User: What is the target, and where does the binder sit?
Target: MHTPRKTPGSGRDRDPWWANYEKVAAHAHALGHLPRLSDGVPADIVGWAAGQRRATTLTSDQKAALAALPGWSERPRADAWEERADELRRFIATEGRAPRIRGALPGESALAHWFSRQRVAEAAGRLTTERARLLAYATRTL
Starting minibinder: SELEEEIKQLKKKLAELRAQLKDLKIKLQVYIDLKNSGDPYVDPDFIQFIIEEIKYSIEDVENPILDILMTILAIKEEIKEKEKKKQ

Predicted starting complex, target first:
């Protein structure tokens, strides 16, 4: 057997995981976020990317590569939500008021919309007890 | 007024988004029914993936609907304050 002369350059060259990753990465970098079916991306590519969020057998190299994709987060949605709540707290601490929907400061309107969506979610019983506590803490000085 | 015209344009966009939301919810139900049908030619894991993708699309429409509703309310408060100032 003479195939050893074609020693793979790296394990990535022959691992279908990395072939799928490169397809997802090309789309994600072009889009600025993970590909969705609504973006016209082939369903197998979108489905593979979604499956990696549920995967339990990823190597450290695979986790690092996924983390480099635009819009990828292994961080819990709770961490992203908490970052928004901290933005709200900082805005209130700095400005002495809630952000306004029609406010002129950079990022004020987007933060005000986010805050409005949280208040609606809380009223509808769709906010966890922990998130309700964090929201109350962020707005405590109002 | 300019503020009342802004509300009118927002209501027009709201109606467009509500139509999109209705279509997405119908599509979602079709795929849920397909998953639950027991069809042996249907991969239920792939259909569940499609269901989840439609749910993301629904969120992408629901968020701007709520944002528009909140913007309309904010503009109505501005109109009320301007009328109060004239008194």
């Amino acid at each position: 057997m003479h195939t050893p002369r074609k020693t793979p350059g790296s394990g990535r060259d022959r691992d279908p995981w990395w072939a799928n990753y490169e397809k997802v990465a090309a789309h994600a970098h072009a889009l600025g976020h993970l590909p969705r079916l609504s973006d016209g991306v082939p369903a197998d590519i979108v489905g593979w990317a979604a499956g990696q969020r549920r995967a339990t057998t990823l190597t450290s190299d695979q986790k690092a590569a996924l983390a480099a994709l635009p819009g990828w987060s292994e961080r819990p949605r709770a961490d992203a939500w908490e970052e928004r709540a901290d933005e709200l707290r900082r805005f209130i601490a700095t400005e002495g008021r809630a952000p306004r929907i029609r406010g002129a400061l950079p990022g004020e309107s987007a933060l005000a919309h986010w805050f409005s969506r949280q208040r609606v979610a809380e009223a509808a019983g769709r906010l966890t007890t922990e998130r309700a506590r964090l929201l109350a803490y962020a707005t405590r000085t109002l | 007024s300019e503020l009342e015209e802004e509300i009118k344009q927002l209501k027009k966009k709201l109606a467009e988004l509500r139509a999109q939301l209705k279509d997405l919810k119908i599509k979602l139900q079709v795929y849920i029914d397909l998953k639950n049908s027991g069809d042996p030619y249907v991969d239920p894991d792939f259909i569940q993936f499609i269901i989840e993708e439609i749910k993301y699309s629904i969120e992408d429409v629901e968020n701007p609907i709520l944002d528009i509703l909140m913007t309309i309310l904010a503009i109505k408060e501005e109109i009320k304050e301007k009328e109060k100032k004239k008194q």

Reply: It is a Microbacterium helicase associated domain protein, possibly just one domain of it. The site is mostly helical, with the target's Leu37, Ala43 and Gly47 in one area and its Arg102, His113 and Arg117 in another. Every structure and outcome here is computed, with no lab measurement. Each design mutates the reference, the best binder so far.

User: After phenylalanine 49 to tryptophan, glutamate 53 to lysine and asparagine 63 to aspartate, does the binder attach better?

Reply: No, predicted binding is about as before, so the start remains the reference. Positions 49 and 53 lose their packing around the target's Leu37, while Asp63 gains a salt bridge to its Arg117, perhaps compensating.

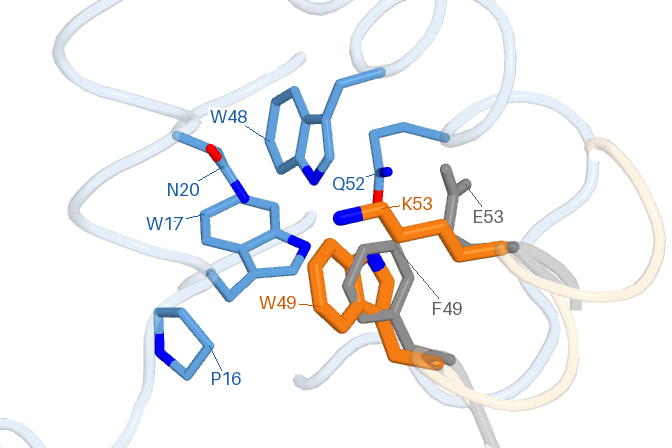
Phenylalanine 49 to tryptophan and glutamate 53 to lysine near the target's Trp17 and Trp48, with the old binder overlaid on the new pose (old side chains gray, new orange, target blue). Each close-up shows one of several predicted models, with close polar atoms joined by dashes; a bond that most other predictions lack is treated as absent in the text.

User: Is phenylalanine 49 to aspartate with isoleucine 54 to alanine neutral?

Reply: No, it is predicted to be beneficial and becomes the reference. Position 49 trades packing on the target's Leu37, Val46, Gly47 and Ala50 for a salt bridge to Arg54. Ala54 only grazes the target's Leu37, but the binder's first helix now reaches that area, suggesting a shifted fit.

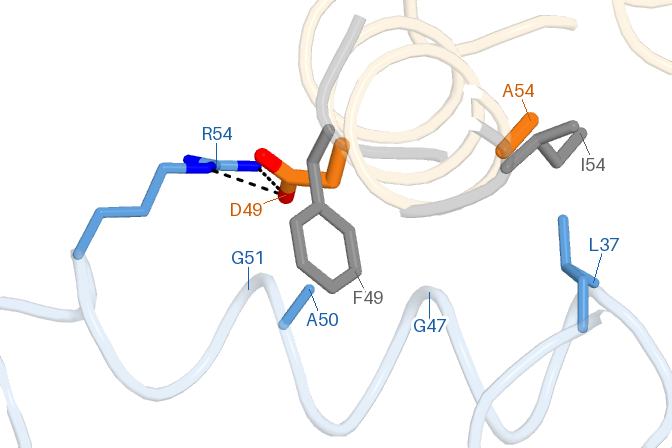
Phenylalanine 49 to aspartate and isoleucine 54 to alanine by the target's Leu37 and Arg54, with the old binder overlaid.

User: Do alanine 19 to glutamine, phenylalanine 46 to leucine and leucine 66 to phenylalanine raise, lower or preserve binding?

Reply: They raise predicted binding and are carried forward. The larger Phe66 adds the target's Ser116 to its packing on Arg117 and Val120, a plausible source of the gain. Leu46 keeps the target's Gly47 but leaves Asp44, and Gln19 makes no lasting contact.

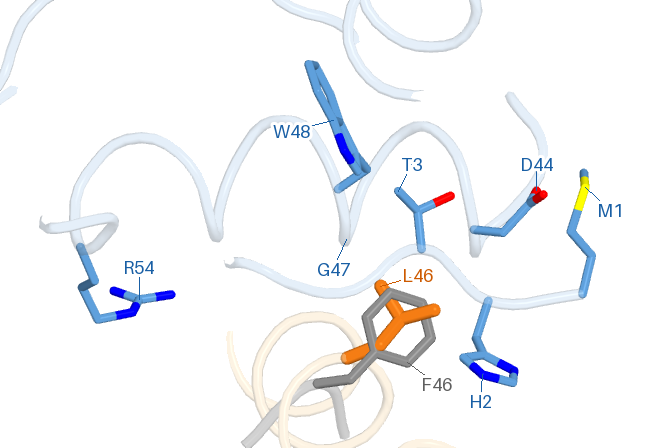
Phenylalanine 46 to leucine near the target's Asp44, Gly47 and Trp48.

User: Does it attach better with valine 61 to threonine and methionine 70 to leucine?

Reply: No, predicted attachment is far weaker, with no reliable pose. In the reference, Val61 has no steady contact and Met70 just brushes the target's Ile101, so contacts don't explain the drop.

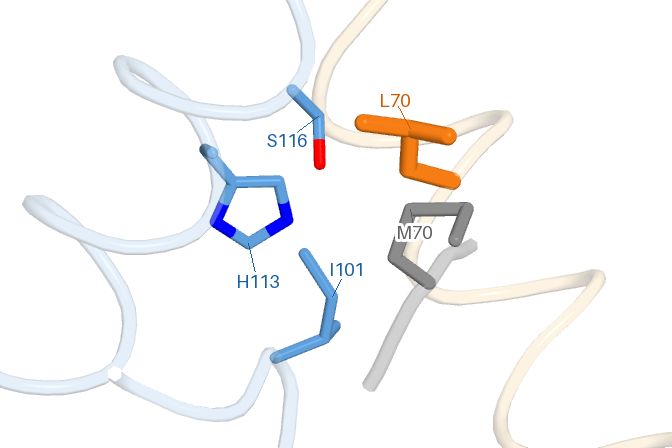
Methionine 70 to leucine near the target's Ile101, His113 and Ser116.

User: Is glutamate 52 to tryptophan with alanine 74 to methionine neutral?

Reply: Yes, neutral in the prediction, and the reference stays. Trp52 gains packing on the target's Arg54, and position 74 moves from its Arg102 to Ile101. The binder's Phe66 loses the target's Ser116 and Val120, possibly cancelling any benefit.

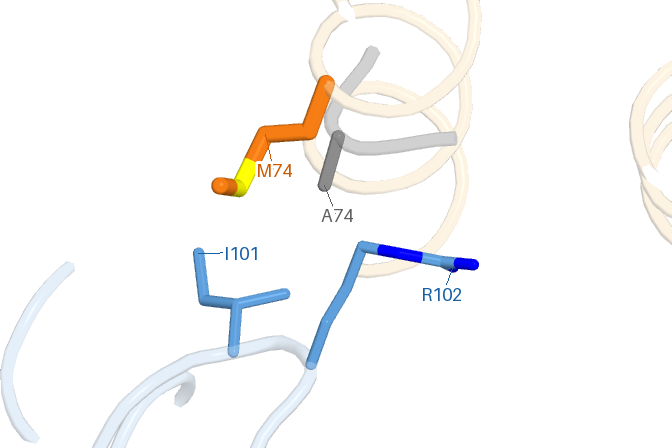
Alanine 74 to methionine beside the target's Ile101 and Arg102.

User: How do tyrosine 41 to asparagine, glutamate 59 to tryptophan and isoleucine 75 to alanine affect binding?

Reply: They lower predicted binding sharply. Positions 41 and 59 have no steady contact before or after. Ala75 scarcely reaches the target's Arg102, where isoleucine packs, so it may be too short. The binder's Tyr56 and Asp60 also lose the target's Arg77.

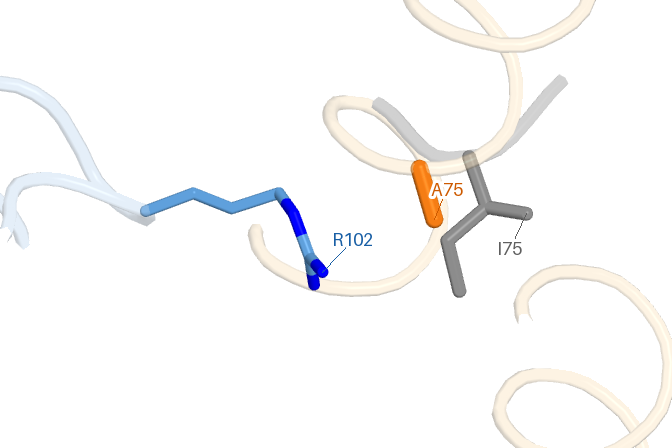
Isoleucine 75 to alanine beside the target's Arg102.

User: Does it attach better after alanine 54 to glutamine and aspartate 67 to alanine?

Reply: No, it is modelled as far worse, without a trustworthy pose. The reference's Asp67 packs on the target's His113 and pairs with Arg117. Alanine cannot make that salt bridge, a likely cost, though Gln54 may contribute.

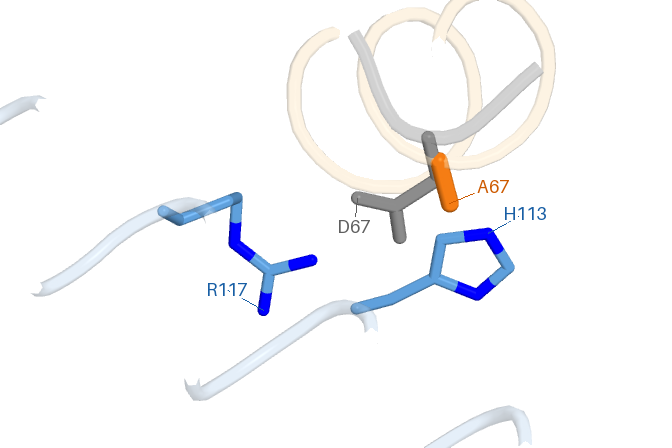
Aspartate 67 to alanine, overlaid on the earlier pose by the target's His113 and Arg117.

User: Are lysine 22 to glutamate, leucine 24 to phenylalanine and valine 61 to threonine neutral together?

Reply: No, they are computed to be beneficial, giving a new reference. Leu24 only skims the target's Leu37, whereas the broader Phe24 packs on Leu37 and Ser38. Positions 22 and 61 stay clear of the target. Since Thr61 is tolerated here, Leu70 looks the likelier cause of the earlier drop.

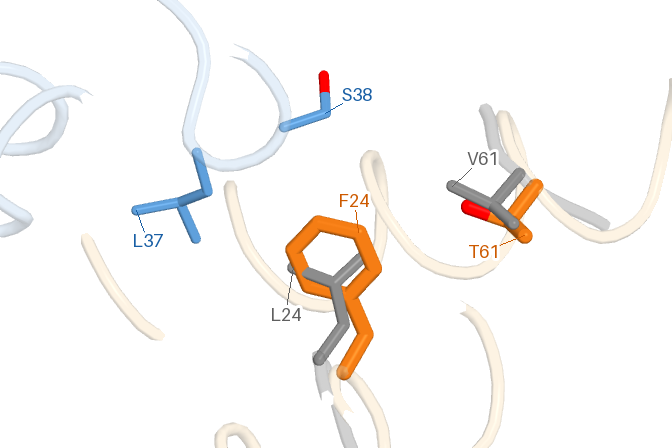
Leucine 24 to phenylalanine and valine 61 to threonine, with the target's Leu37 and Ser38.

User: Do glutamate 53 to arginine, glutamate 59 to aspartate and alanine 74 to arginine raise, lower or preserve binding?

Reply: They greatly lower predicted binding, leaving no dependable pose. The reference's Glu53 packs on the target's Leu37, Val46 and Ala50, Glu59 grazes its Arg77, and Ala74 lies against its Arg102. Added positive charge may be repelled by this arginine-rich surface.

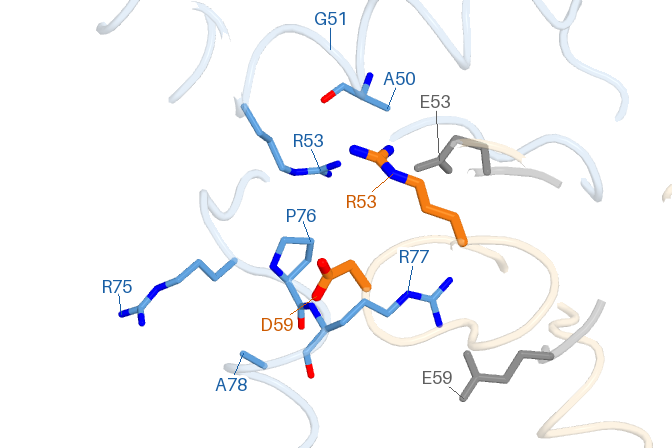
Glutamate 53 to arginine and glutamate 59 to aspartate, overlaid on the earlier pose near the target's Arg53 and Arg77.

User: Does it attach better with leucine 46 to proline, serine 57 to threonine and aspartate 67 to tyrosine?

Reply: No, predicted attachment is much poorer and the pose uncertain. Proline may distort the helix where Leu46 meets the target's Gly47 and Trp48, and tyrosine removes the charge paired with its Arg117. Ser57 has only faint contacts to lose.

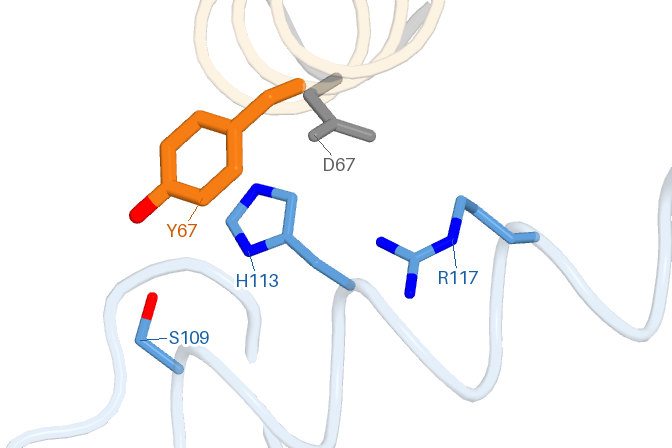
Aspartate 67 to tyrosine near the target's His113 and Arg117.

User: Is tyrosine 31 to aspartate with glutamate 53 to arginine neutral?

Reply: No, it is predicted to be very detrimental, with no convincing pose. Tyr31's ring, which rests on the target's Ala43, is gone. Arginine 53 features in another large drop, perhaps repelled by the target's Arg53 and Arg54, though lysine there is tolerated in the first design's different setting.

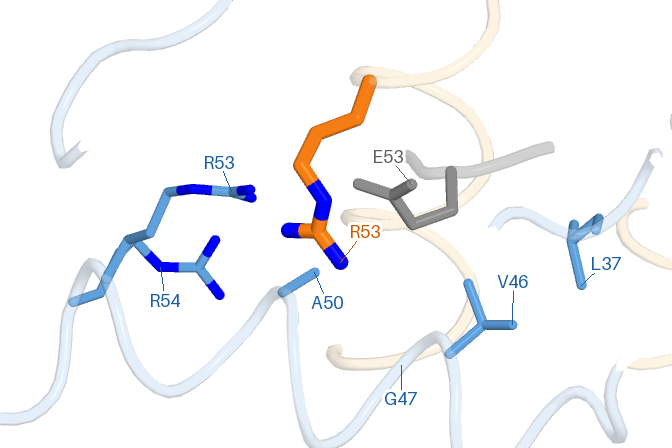
Glutamate 53 to arginine, overlaid on the earlier pose by the target's Leu37, Arg53 and Arg54.

User: What do aspartate 49 to tyrosine and aspartate 60 to tryptophan do to binding?

Reply: They lower it steeply in the model, and no clear pose emerges. The aspartates form salt bridges to the target's Arg54 and Arg77 respectively, which neutral rings cannot replace. Either loss could be responsible.

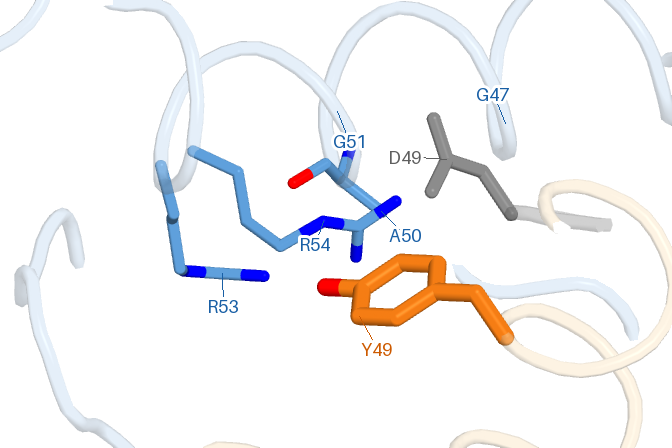
Aspartate 49 to tyrosine, overlaid on the earlier pose near the target's Gly47 and Arg54.

User: Does it attach better after leucine 3 to tyrosine, phenylalanine 24 to tryptophan and tyrosine 56 to aspartate?

Reply: No, it is predicted to hold about as before, so the reference stands. Position 3 still skims the target's Arg102, and Trp24 covers its Leu37 and Ser38 as phenylalanine does. Asp56 adds a salt bridge and backbone hydrogen bond to packing on the target's Arg77, with no evident net gain.

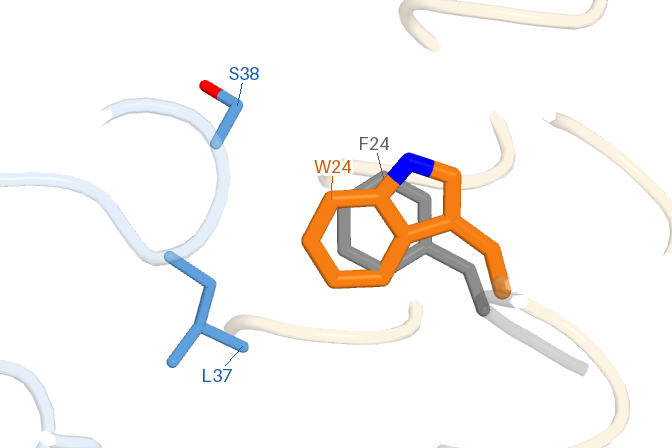
Phenylalanine 24 to tryptophan against the target's Leu37 and Ser38.

User: Is aspartate 49 to tyrosine with aspartate 67 to tyrosine neutral?

Reply: No, it is computed to be highly detrimental. Tyr49 packs on the target's Gly47, Gly51 and Arg54, and Tyr67 on its His113, with a backbone hydrogen bond. The salt bridges to the target's Arg54 and Arg117 vanish, and packing apparently cannot make up for them.

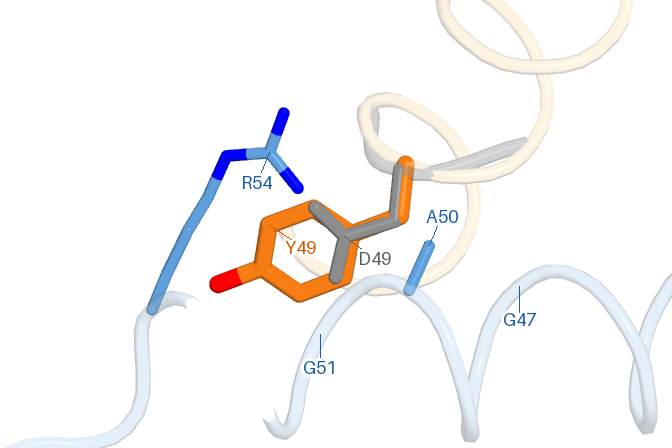
Aspartate 49 to tyrosine by the target's Gly47, Gly51 and Arg54.

User: Do aspartate 49 to glutamate and alanine 54 to glutamate raise, lower or preserve binding?

Reply: They preserve predicted binding, and the reference is unchanged. Glu49 keeps the salt bridge to the target's Arg54, suggesting that charge matters more than length. Glu54 packs on the target's Leu37, while the binder's Tyr31 leaves the target's Ala43.

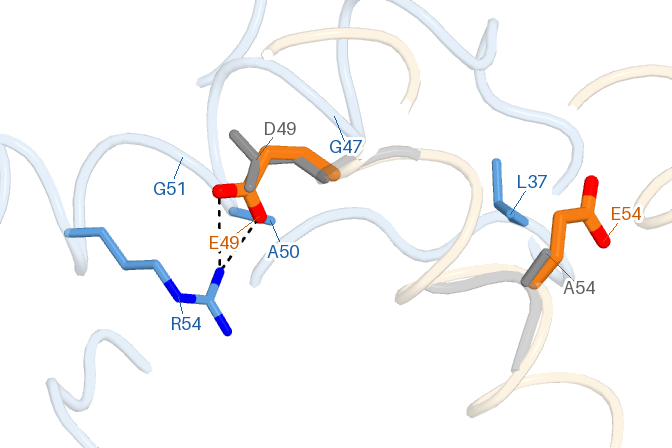
Aspartate 49 to glutamate and alanine 54 to glutamate near the target's Leu37 and Arg54.

User: Does it attach better with serine 57 to alanine and isoleucine 75 to valine?

Reply: Yes, it is predicted to attach better and becomes the reference. Nonpolar, helix-friendly Ala57 packs on the target's Leu37, which serine only brushes, and Val75 still reaches its Arg102. The binder's Glu53 gains a salt bridge to the target's Arg53 and Asp60 a hydrogen bond to its Ser38, though Tyr31 loses its contact.

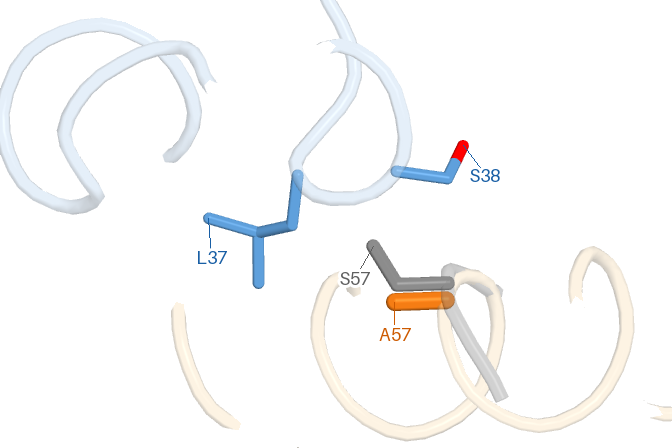
Serine 57 to alanine beside the target's Leu37 and Ser38.

User: Are leucine 34 to lysine, proline 44 to leucine and isoleucine 68 to threonine neutral?

Reply: Yes, neutral as modelled, and they are not kept. None of these positions steadily touches the target before or after, which probably explains it.

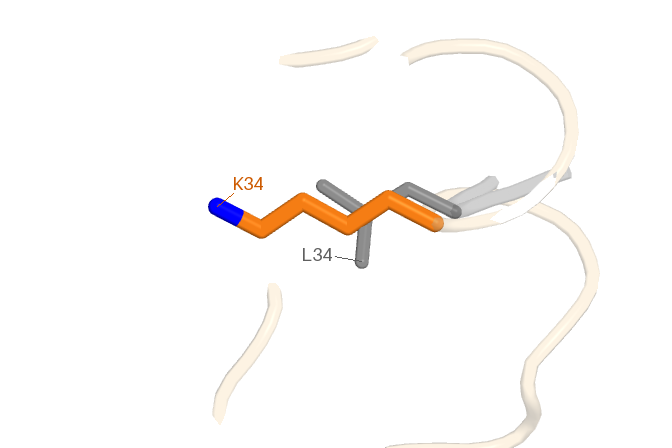
Leucine 34 to lysine, with no target residue close enough to draw.

User: Which design is best overall?

Reply: The one that adds Ala57 and Val75, while retaining Gln19, Glu22, Phe24, Leu46, Asp49, Ala54, Thr61 and Phe66. Its predicted binding is far better than the start's, with a confidently modelled interface.
Final binder: SELEEEIKQLKKKLAELRQQLEDFKIKLQVYIDLKNSGDPYVDPDLIQDIIEEAKYAIEDTENPIFDILMTILAVKEEIKEKEKKKQ

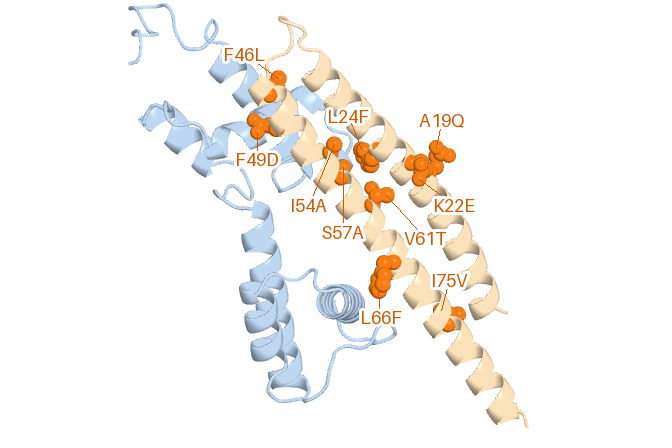
The final complex, target pale blue and binder pale orange, with side chains that differ from the start as orange spheres.

User: What does this target want from a binder?

Reply: The predictions favor acids facing its arginines: an acid at binder position 49 for Arg54, Glu53 for Arg53, Asp60 for Arg77, Asp67 for Arg117, and Glu6 and Glu78 for Arg102.

They also favor nonpolar packing: an aromatic at 24 and alanine at 57 on the target's Leu37, Leu46 on its Gly47 and Trp48, Phe66 on its Ser116, Arg117 and Val120, and valine or isoleucine at 75 on its Arg102.

They disfavor removing the acid at 67, aromatics replacing the acids at 49 or 60, and arginine at 53 or 74. Proline at 46, leucine at 70 and alanine at 75 are also suspect. Mutations always come in groups here, so each single-position preference is an inference.